The starting design is a 94-residue helical minibinder that lays its first and fourth helices against 2-amino-4-hydroxy-6-hydroxymethyldihydropteridine diphosphokinase, a folate pathway enzyme, here from Chloroflexota. The structures and binding effects described below are all computed, with none measured at the bench.

Target: MATIYISLGSNQGDLLYNLQRAKEVLQHRQWVVLDVCSPIYVSEPWGKINQPWFLNQVCRAQTELSPRALIRFFRAIEYDMGRRHDEEERWGPRIIDIDLLDYDGRVEKDHIVEVPHPRLHERRFVLVPLNDIAPDWRHPVLGKTAAELLAACPDTSKVHPL

Starting binder: SDEQWEEAAKLFQQELKRAMEEIVKKYPGVLKGVYEEVEAGIDAEELYEKEQELLEKYKDDPELVYLLKYFFSLAVVYQEVKRKRRERQAARRQ

The predicted pose of the binder on its target:
């Protein structure tokens, strides 16, 4: 049983439904058991710039799947949800992003797996919700907590609760 | 539990078969023998190489690429679940 952190994101279609559906599929048959999830956060367009809404959430979970199998499970969910979005038998774009942030503090990189996530420390939309549920989580490479990473994050993107 | 892993293996097998059947229906011959190799326990690197070969071969057909990515993602998960079930069964016999 491994403790993991995952990032969920959606910016197309029914964003709230997409996040909720992804969490339901992840937990189906207890392959991934969600322990706690952050509030849902939003990135808003700057002033007069027309940009798509993005909703983000971070969850801590438990799994017996290896990092490789877990990432492929995430991709299977992303691909399956993308197909259901196109009800006219046309392929739609990906409507949900599911990323592995941390897997039991392991450091691994191969053609499928990279843990900890290589850019989590550069992304406010990850660090803000991660800090909500695990401010004391320590990055296994950088040695800094989620709170310290957020305070030092160069990303100035606006991120606020939904 | 051993029952959870047995159930998981069955469910991933069902999902994998459905994904295969969709590809076979629309694109007969593309997956020739791959499902059987997954059931037989194909090596993980060999499975990855087969995936990359098919994705490159059919890169100009986005629907097929999408279906292949879905199938191979399920295949990797299914192989993992089968391996863990076998390991648990072996541990119980000792």
């Amino acid at each position: 049983m491994a403790t993991i952190y995952i990032s969920l994101g959606s910016n197309q279609g029914d964003l709230l439904y997409n996040l909720q559906r992804a969490k339901e599929v992840l937990q189906h048959r207890q392959w991934v058991v969600l322990d706690v999830c952050s509030p849902i956060y939003v990135s808003e367009p700057w002033g007069k710039i027309n940009q798509p809404w993005f909703l983000n959430q971070v969850c801590r979970a438990q799994t017996e799947l290896s990092p490789r199998a877990l990432i492929r499970f995430f991709r299977a969910i992303e691909y399956d949800m993308g197909r259901r979005h196109d009800e006219e038998e046309r392929w739609g774009p990906r409507i949900i992003d599911i990323d592995l942030l941390d897997y039991d503090g392991r450091v691994e990189k191969d053609h499928i797996v990279e843990v900890p996530h290589p850019r989590l420390h550069e992304r406010r939309f990850v660090l803000v919700p991660l800090n909500d549920i695990a401010p004391d989580w320590r990055h296994p490479v950088l040695g800094k907590t989620a709170a310290e990473l957020l305070a030092a994050c160069p990303d100035t993107s606006k991120v606020h609760p939904l | 539990s051993d029952e959870q892993w047995e159930e998981a293996a069955k469910l991933f097998q069902q999902e994998l078969k459905r994904a295969m059947e969709e590809i076979v229906k629309k694109y007969p011959g593309v997956l020739k023998g791959v499902y059987e190799e997954v059931e037989a326990g194909i090596d993980a690197e060999e499975l990855y190489e087969k995936e990359q070969e098919l994705l490159e071969k059919y890169k100009d057909d986005p629907e097929l690429v999408y279906l292949l990515k879905y199938f191979f993602s399920l295949a990797v998960v299914y192989q993992e679940v089968k391996r863990k079930r076998r390991e648990r069964q072996a541990a119980r016999r000792q």

The binder's helix 4 runs along the target helix carrying R72, F73, A76 and Y79, and reaches the target's loop residues E64 and S66 at one end and W91 at the other. Helix 1 covers the target's R29 and W31. Helix 3 contributes Y48, lying against the target's H111 and I112, and E51, in a salt bridge with the target's R72.

The first trial is Y66K, and the predicted verdict is much reduced binding. In helix 4, the tyrosine rests against the target's Y79, R83 and W91 and hydrogen bonds to the backbone of Y79. Lysine keeps only the W91 contact, and the binder's E63 also comes off that tryptophan. A flexible, positive side chain is probably a poor cover for an aromatic patch with an arginine beside it.

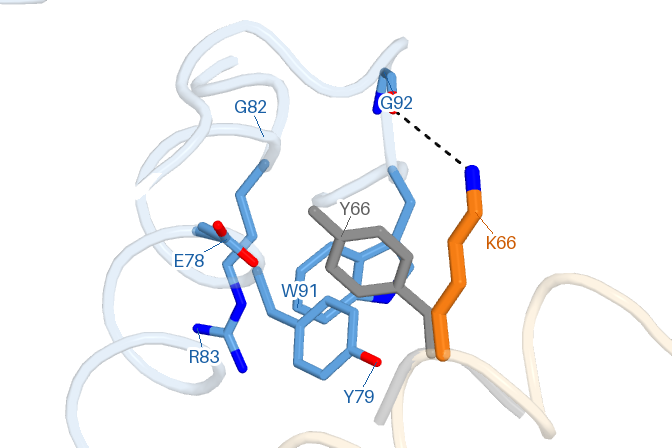
Y66K beside the target's Y79, R83 and W91, with the old side chain gray, the new one orange and target residues blue. These views use one predicted model apiece and draw its polar contacts as dashes; the text follows the consensus of the predictions, so the two can differ.

Engineered into the parent sequence, W5K/S73W greatly loosens predicted binding. The binder's W5, in helix 1, lies against the target's E64 and hydrogen bonds to it, while its S73, in helix 4, hydrogen bonds to the target's R72 and sits against A76. The variant finds no reliable binding position. Tryptophan may be too large for the serine's place between the helices, but the loss of W5 could matter as well.

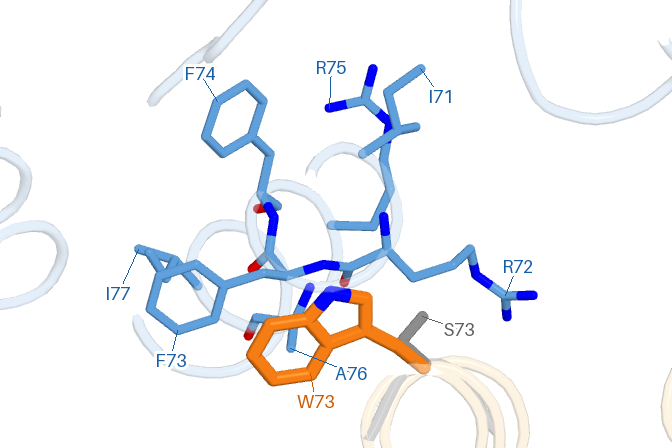
S73W near the target's R72, R75 and A76, with the variant laid onto the parent's pose.

With Y70P, the modelled complex seems far more loosely bound. The tyrosine, in mid-helix 4, spreads across the target's A76, Y79, D80 and R83, of which proline reaches only Y79. The binder's Y66 also loses its hydrogen bond, and its S73 leaves the target's A76. Proline removes a broad ring and a backbone NH, so it likely costs both packing and helix geometry.

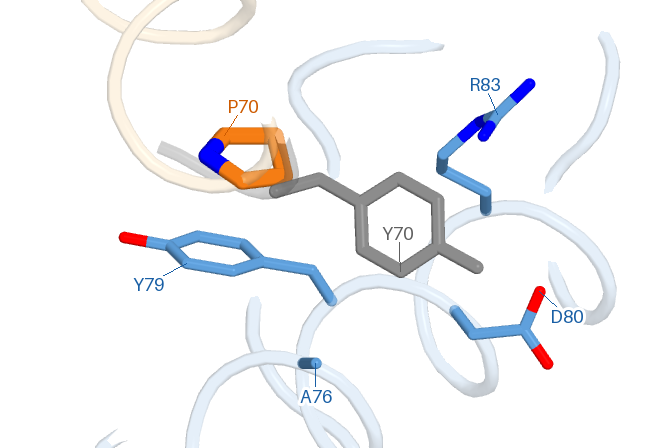
Y70P facing the target's A76, Y79, D80 and R83.

After K69G/Y70A, the computed affinity is much lower. These neighbors in helix 4 both lean on the target's Y79, and with both trimmed the binder has no well-defined placement. Alanine suits a helix, so lost contact surface is a plausible cause, though glycine may also make the helix more flexible.

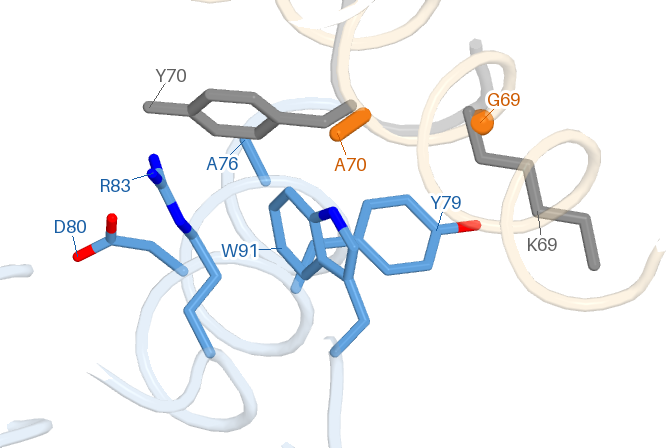
K69G/Y70A with the target's A76, Y79, D80, R83 and W91.

Once K69G is considered alone, binding is expected to increase, and it is carried forward. Lysine lies against the target's Y79, whereas glycine only grazes Y79 and R72. The contacts do not explain the gain, though removing a positive charge near an arginine-rich surface may help. The result also points to Y70A as the likely liability in the preceding pair.

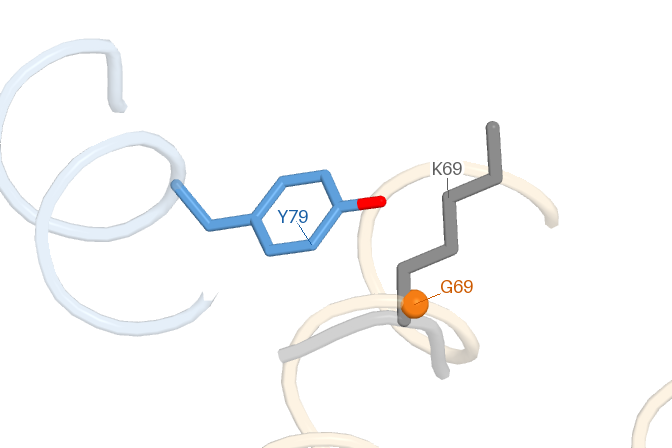
K69G next to the target's Y79.

For F72N, the predicted verdict is sharply reduced binding. This helix 4 phenylalanine only brushes the target's R72, yet the asparagine variant cannot be placed reliably. So slight a contact hardly accounts for that. The ring may instead support the binder's own helical packing, which a small polar amide would do poorly.

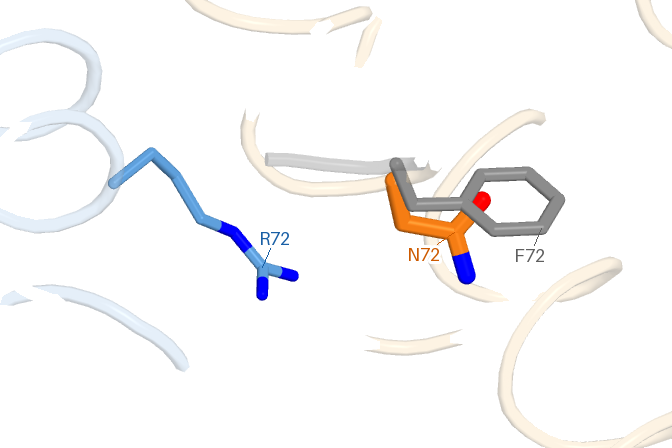
The binder's F72N near the target's R72.

Introduced together, L11Y/L67M tightens binding in the model and gives a new parent sequence. In helix 1, leucine 11 lies on the target's R29, and tyrosine moves that contact to W31, which the binder's W5 gives up. In helix 4, leucine 67 has no consistent partner, while methionine reaches the target's W91. Elsewhere the binder's Q4 gains a hydrogen bond to the backbone of target Q30, and its E63 forms a salt bridge with target R90, although its K26 also approaches that like charge. A ring and a pliable thioether both suit tryptophan surfaces, but the credit cannot be divided between them.

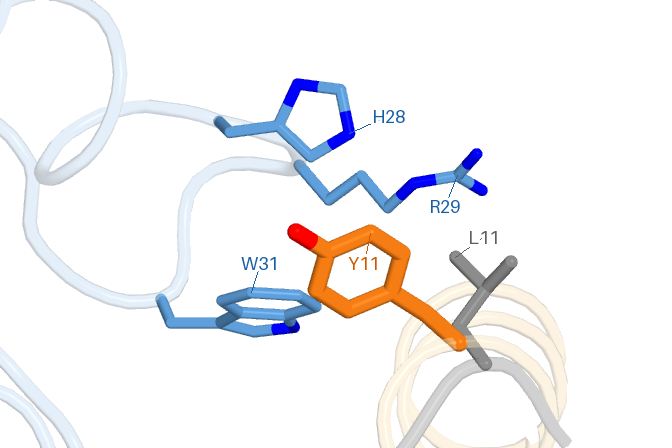
L11Y beside the target's H28, R29 and W31.

With R88K, the modelled complex seems about as tightly bound, and arginine stays. Late in helix 4, it forms a salt bridge with the target's E64, which lysine scarcely reaches. That ion pair appears to be worth little, as is common at the solvent-exposed rim of an interface.

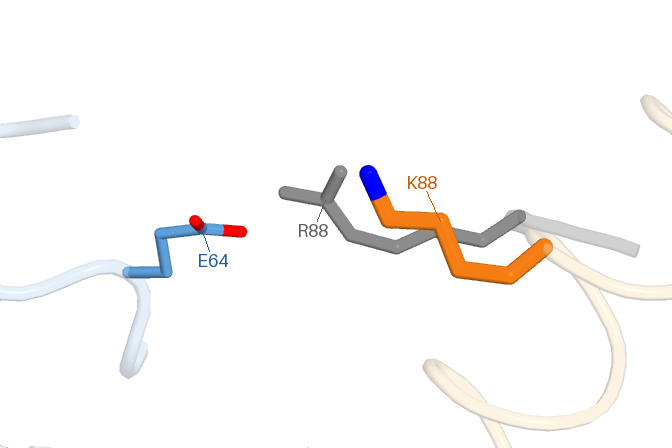
R88K near the target's E64.

After Q4Y, the predicted affinity is higher, and the tyrosine joins the parent sequence. At the start of helix 1, it trades glutamine's hydrogen bond to the backbone of target Q30 for packing against W31 and E64. The far end shifts too: the binder's K26 and E63 both leave the target's R90, and E63 hydrogen bonds to the backbone of W91. The binder's Y66 picks up the target's G92 but loses its hydrogen bond to Y79, and its E22 nears the like-charged target E89. Covering more of W31 is the simplest explanation, although these distant changes may contribute.

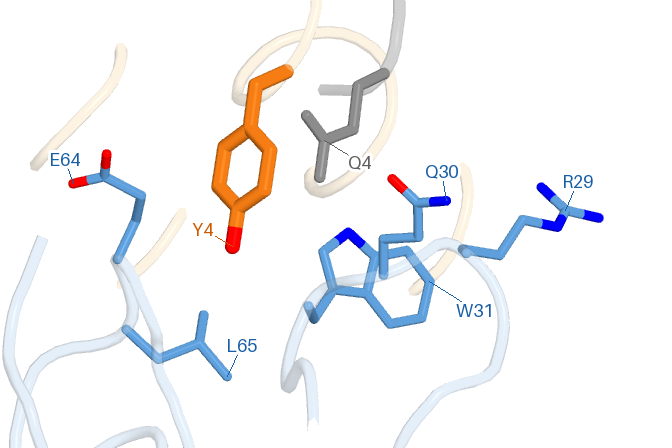
Q4Y among the target's R29, Q30, W31, E64 and L65.

Binding of the E51T variant is expected to fall far below that of the parent sequence. The glutamate reaches from helix 3 to pair with the target's R72, and with threonine no dependable pose emerges. A short, neutral side chain cannot balance an arginine that helix 4 partly covers, which suggests that this salt bridge is an anchor.

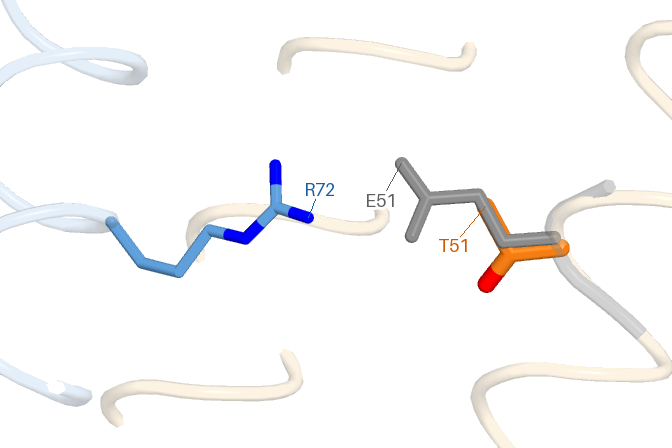
E51T opposite the target's R72.

The computed verdict on E80Y is reduced binding. In helix 4, the glutamate hydrogen bonds to the target's S66 and lies against R68 and A69. Tyrosine keeps A69, touches L65 and S66, and hydrogen bonds to the backbone of E64 instead, while the binder's E22 moves away from target E89. The new contacts apparently do not make up for a carboxylate at the start of a target helix, where negative charge is generally welcome.

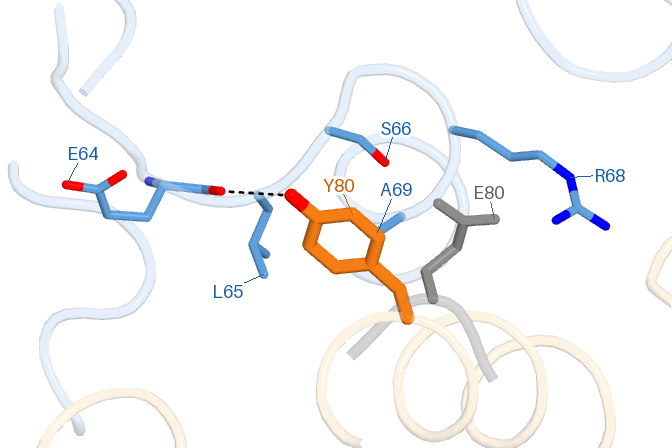
E80Y with the target's E64, L65, S66, R68 and A69.

Built into the parent sequence, E51D/S73A greatly weakens predicted binding, leaving no trustworthy pose. Both original binder residues engage the target's R72, the glutamate by its salt bridge and the serine by a hydrogen bond, with the serine also nestled against R75 and A76. Aspartate keeps the charge but has less reach, and alanine lacks the hydroxyl. Either could undo the grip on R72.

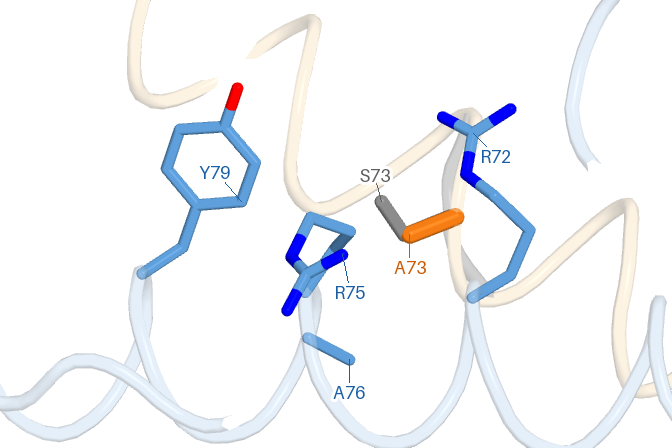
S73A near the target's R72, R75, A76 and Y79, with the variant laid onto the parent's pose.

With E80W, the modelled complex seems much more loosely bound. The glutamate's hydrogen bond to the target's S66 and its contacts with R68 and A69 give way to no settled arrangement at all. Like tyrosine, tryptophan removes the charge, and its greater bulk may be harder still to accommodate.

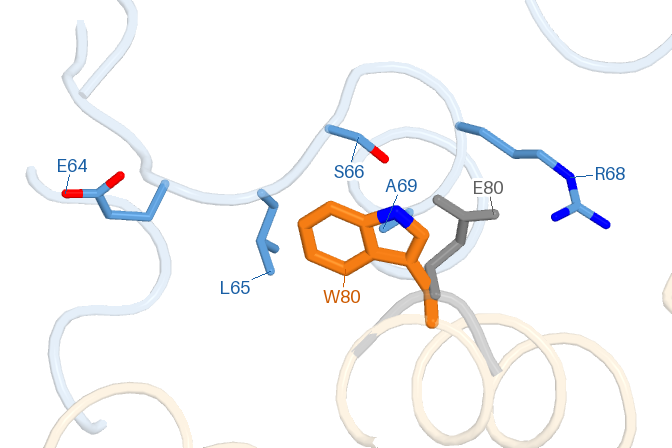
E80W against the target's S66, R68 and A69.

After A8V/S73I, the computed affinity is far lower, and the binder's placement is uncertain. Its A8, in helix 1, sits directly on the target's W31, and its S73 fits against R72, R75 and A76. Both mutations put larger, beta-branched side chains at close contacts, so crowding is plausible at either, and isoleucine also forfeits the hydrogen bond to R72.

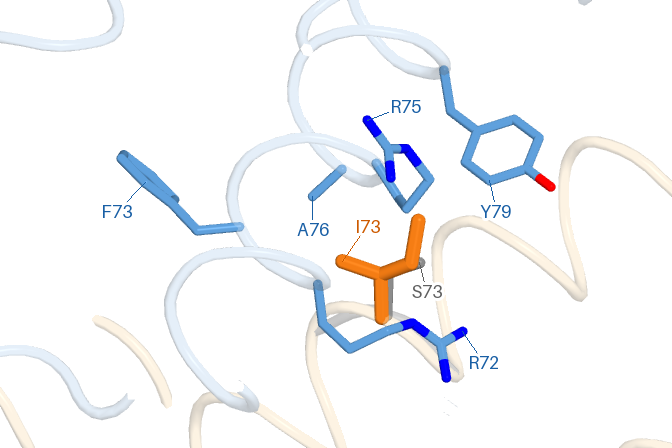
S73I beside the target's R72, F73, R75, A76 and Y79, with the variant laid onto the parent's pose.

For the Y66I variant, binding is expected to stay roughly level, and the parent sequence keeps its tyrosine. That ring now lies on the target's Y79, W91, G92 and P93, and isoleucine retains all but P93. Set beside Y66K, admittedly made in an earlier parent, this suggests that the position needs nonpolar bulk bridging Y79 and W91 more than it needs a ring or hydroxyl.

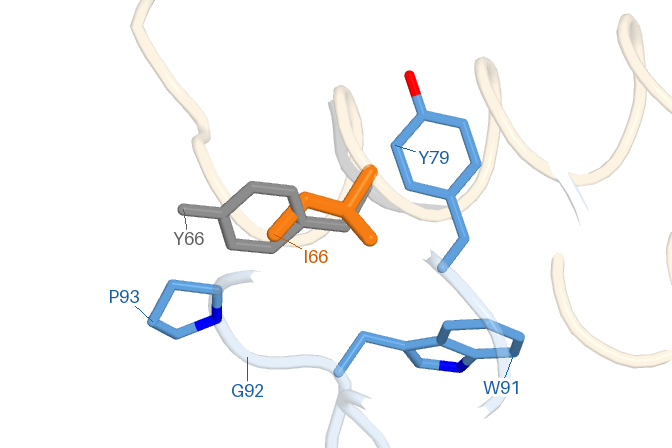
Y66I with the target's Y79, W91, G92 and P93.

The predicted verdict on E45Q/M67Q is greatly reduced binding. In helix 3, glutamate 45 hydrogen bonds to the target's H111, and glutamine holds no lasting contact there. Glutamine 67 still touches the target's W91, but the binder's E63 loses both its packing and its hydrogen bond to that residue. New hydrogen bonds from the binder's Y4 and Y66 to the backbones of target W31 and G92 do not compensate. The missing charge near H111, the more polar surface against W91, or both could be responsible.

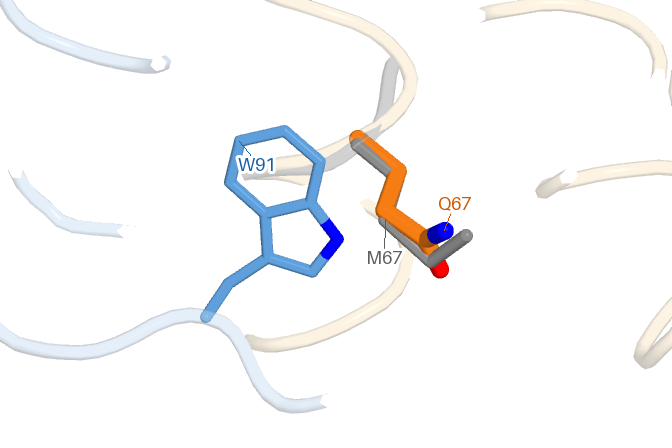
M67Q against the target's W91.

Placed in the parent sequence, E45D/E80P loosens predicted binding severely, and no reliable pose remains. Aspartate shortens the side chain that reaches the target's H111. Proline removes the carboxylate that bonds to the target's S66 and probably distorts helix 4. The other mutations at binder position 80 make proline a natural suspect, but E45D is not tested alone.

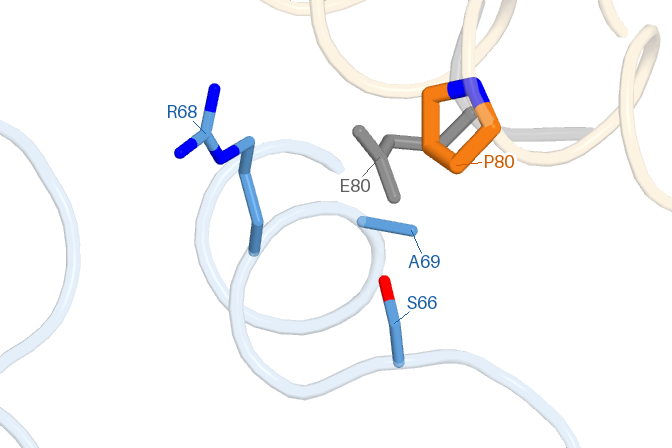
E80P near the target's S66, R68 and A69, with the variant laid onto the parent's pose.

The best design of the run is Q4Y/L11Y/L67M/K69G, which is predicted to bind far better than the start, through a confidently modelled interface.

Final binder: SDEYWEEAAKYFQQELKRAMEEIVKKYPGVLKGVYEEVEAGIDAEELYEKEQELLEKYKDDPELVYMLGYFFSLAVVYQEVKRKRRERQAARRQ

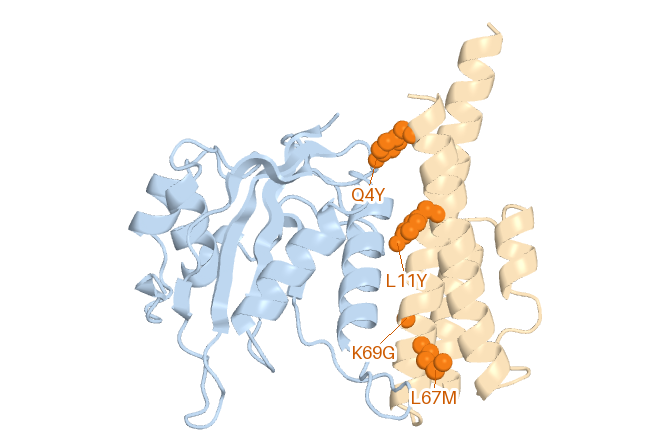
The final complex, with the target pale blue, the binder pale orange and side chains that differ from the start as orange spheres.

Against this target, the predictions favor a binder that covers two tryptophans and holds the helix between them. The target's W31 takes aromatic side chains at binder positions 4, 11 and 12, around a small A8. The target's Y79 and W91 are best served by a broad ring at binder position 70, nonpolar bulk such as tyrosine or isoleucine at 66, and probably methionine at 67. Glycine is preferred to lysine at 69, and the binder's F72 is worth keeping despite its slight contact.

The polar anchors appear to be the binder's E51 against the target's R72 and its E80 against the target's S66. Its S73 and E45, facing the target's R72 and H111, are also best left alone, although they are only ever changed alongside other residues. The salt bridge from binder position 88 seems dispensable. The predictions argue against lysine at binder position 66, aromatic rings at 80, proline within helix 4, and shortening or neutralizing the glutamates that reach the target from helix 3.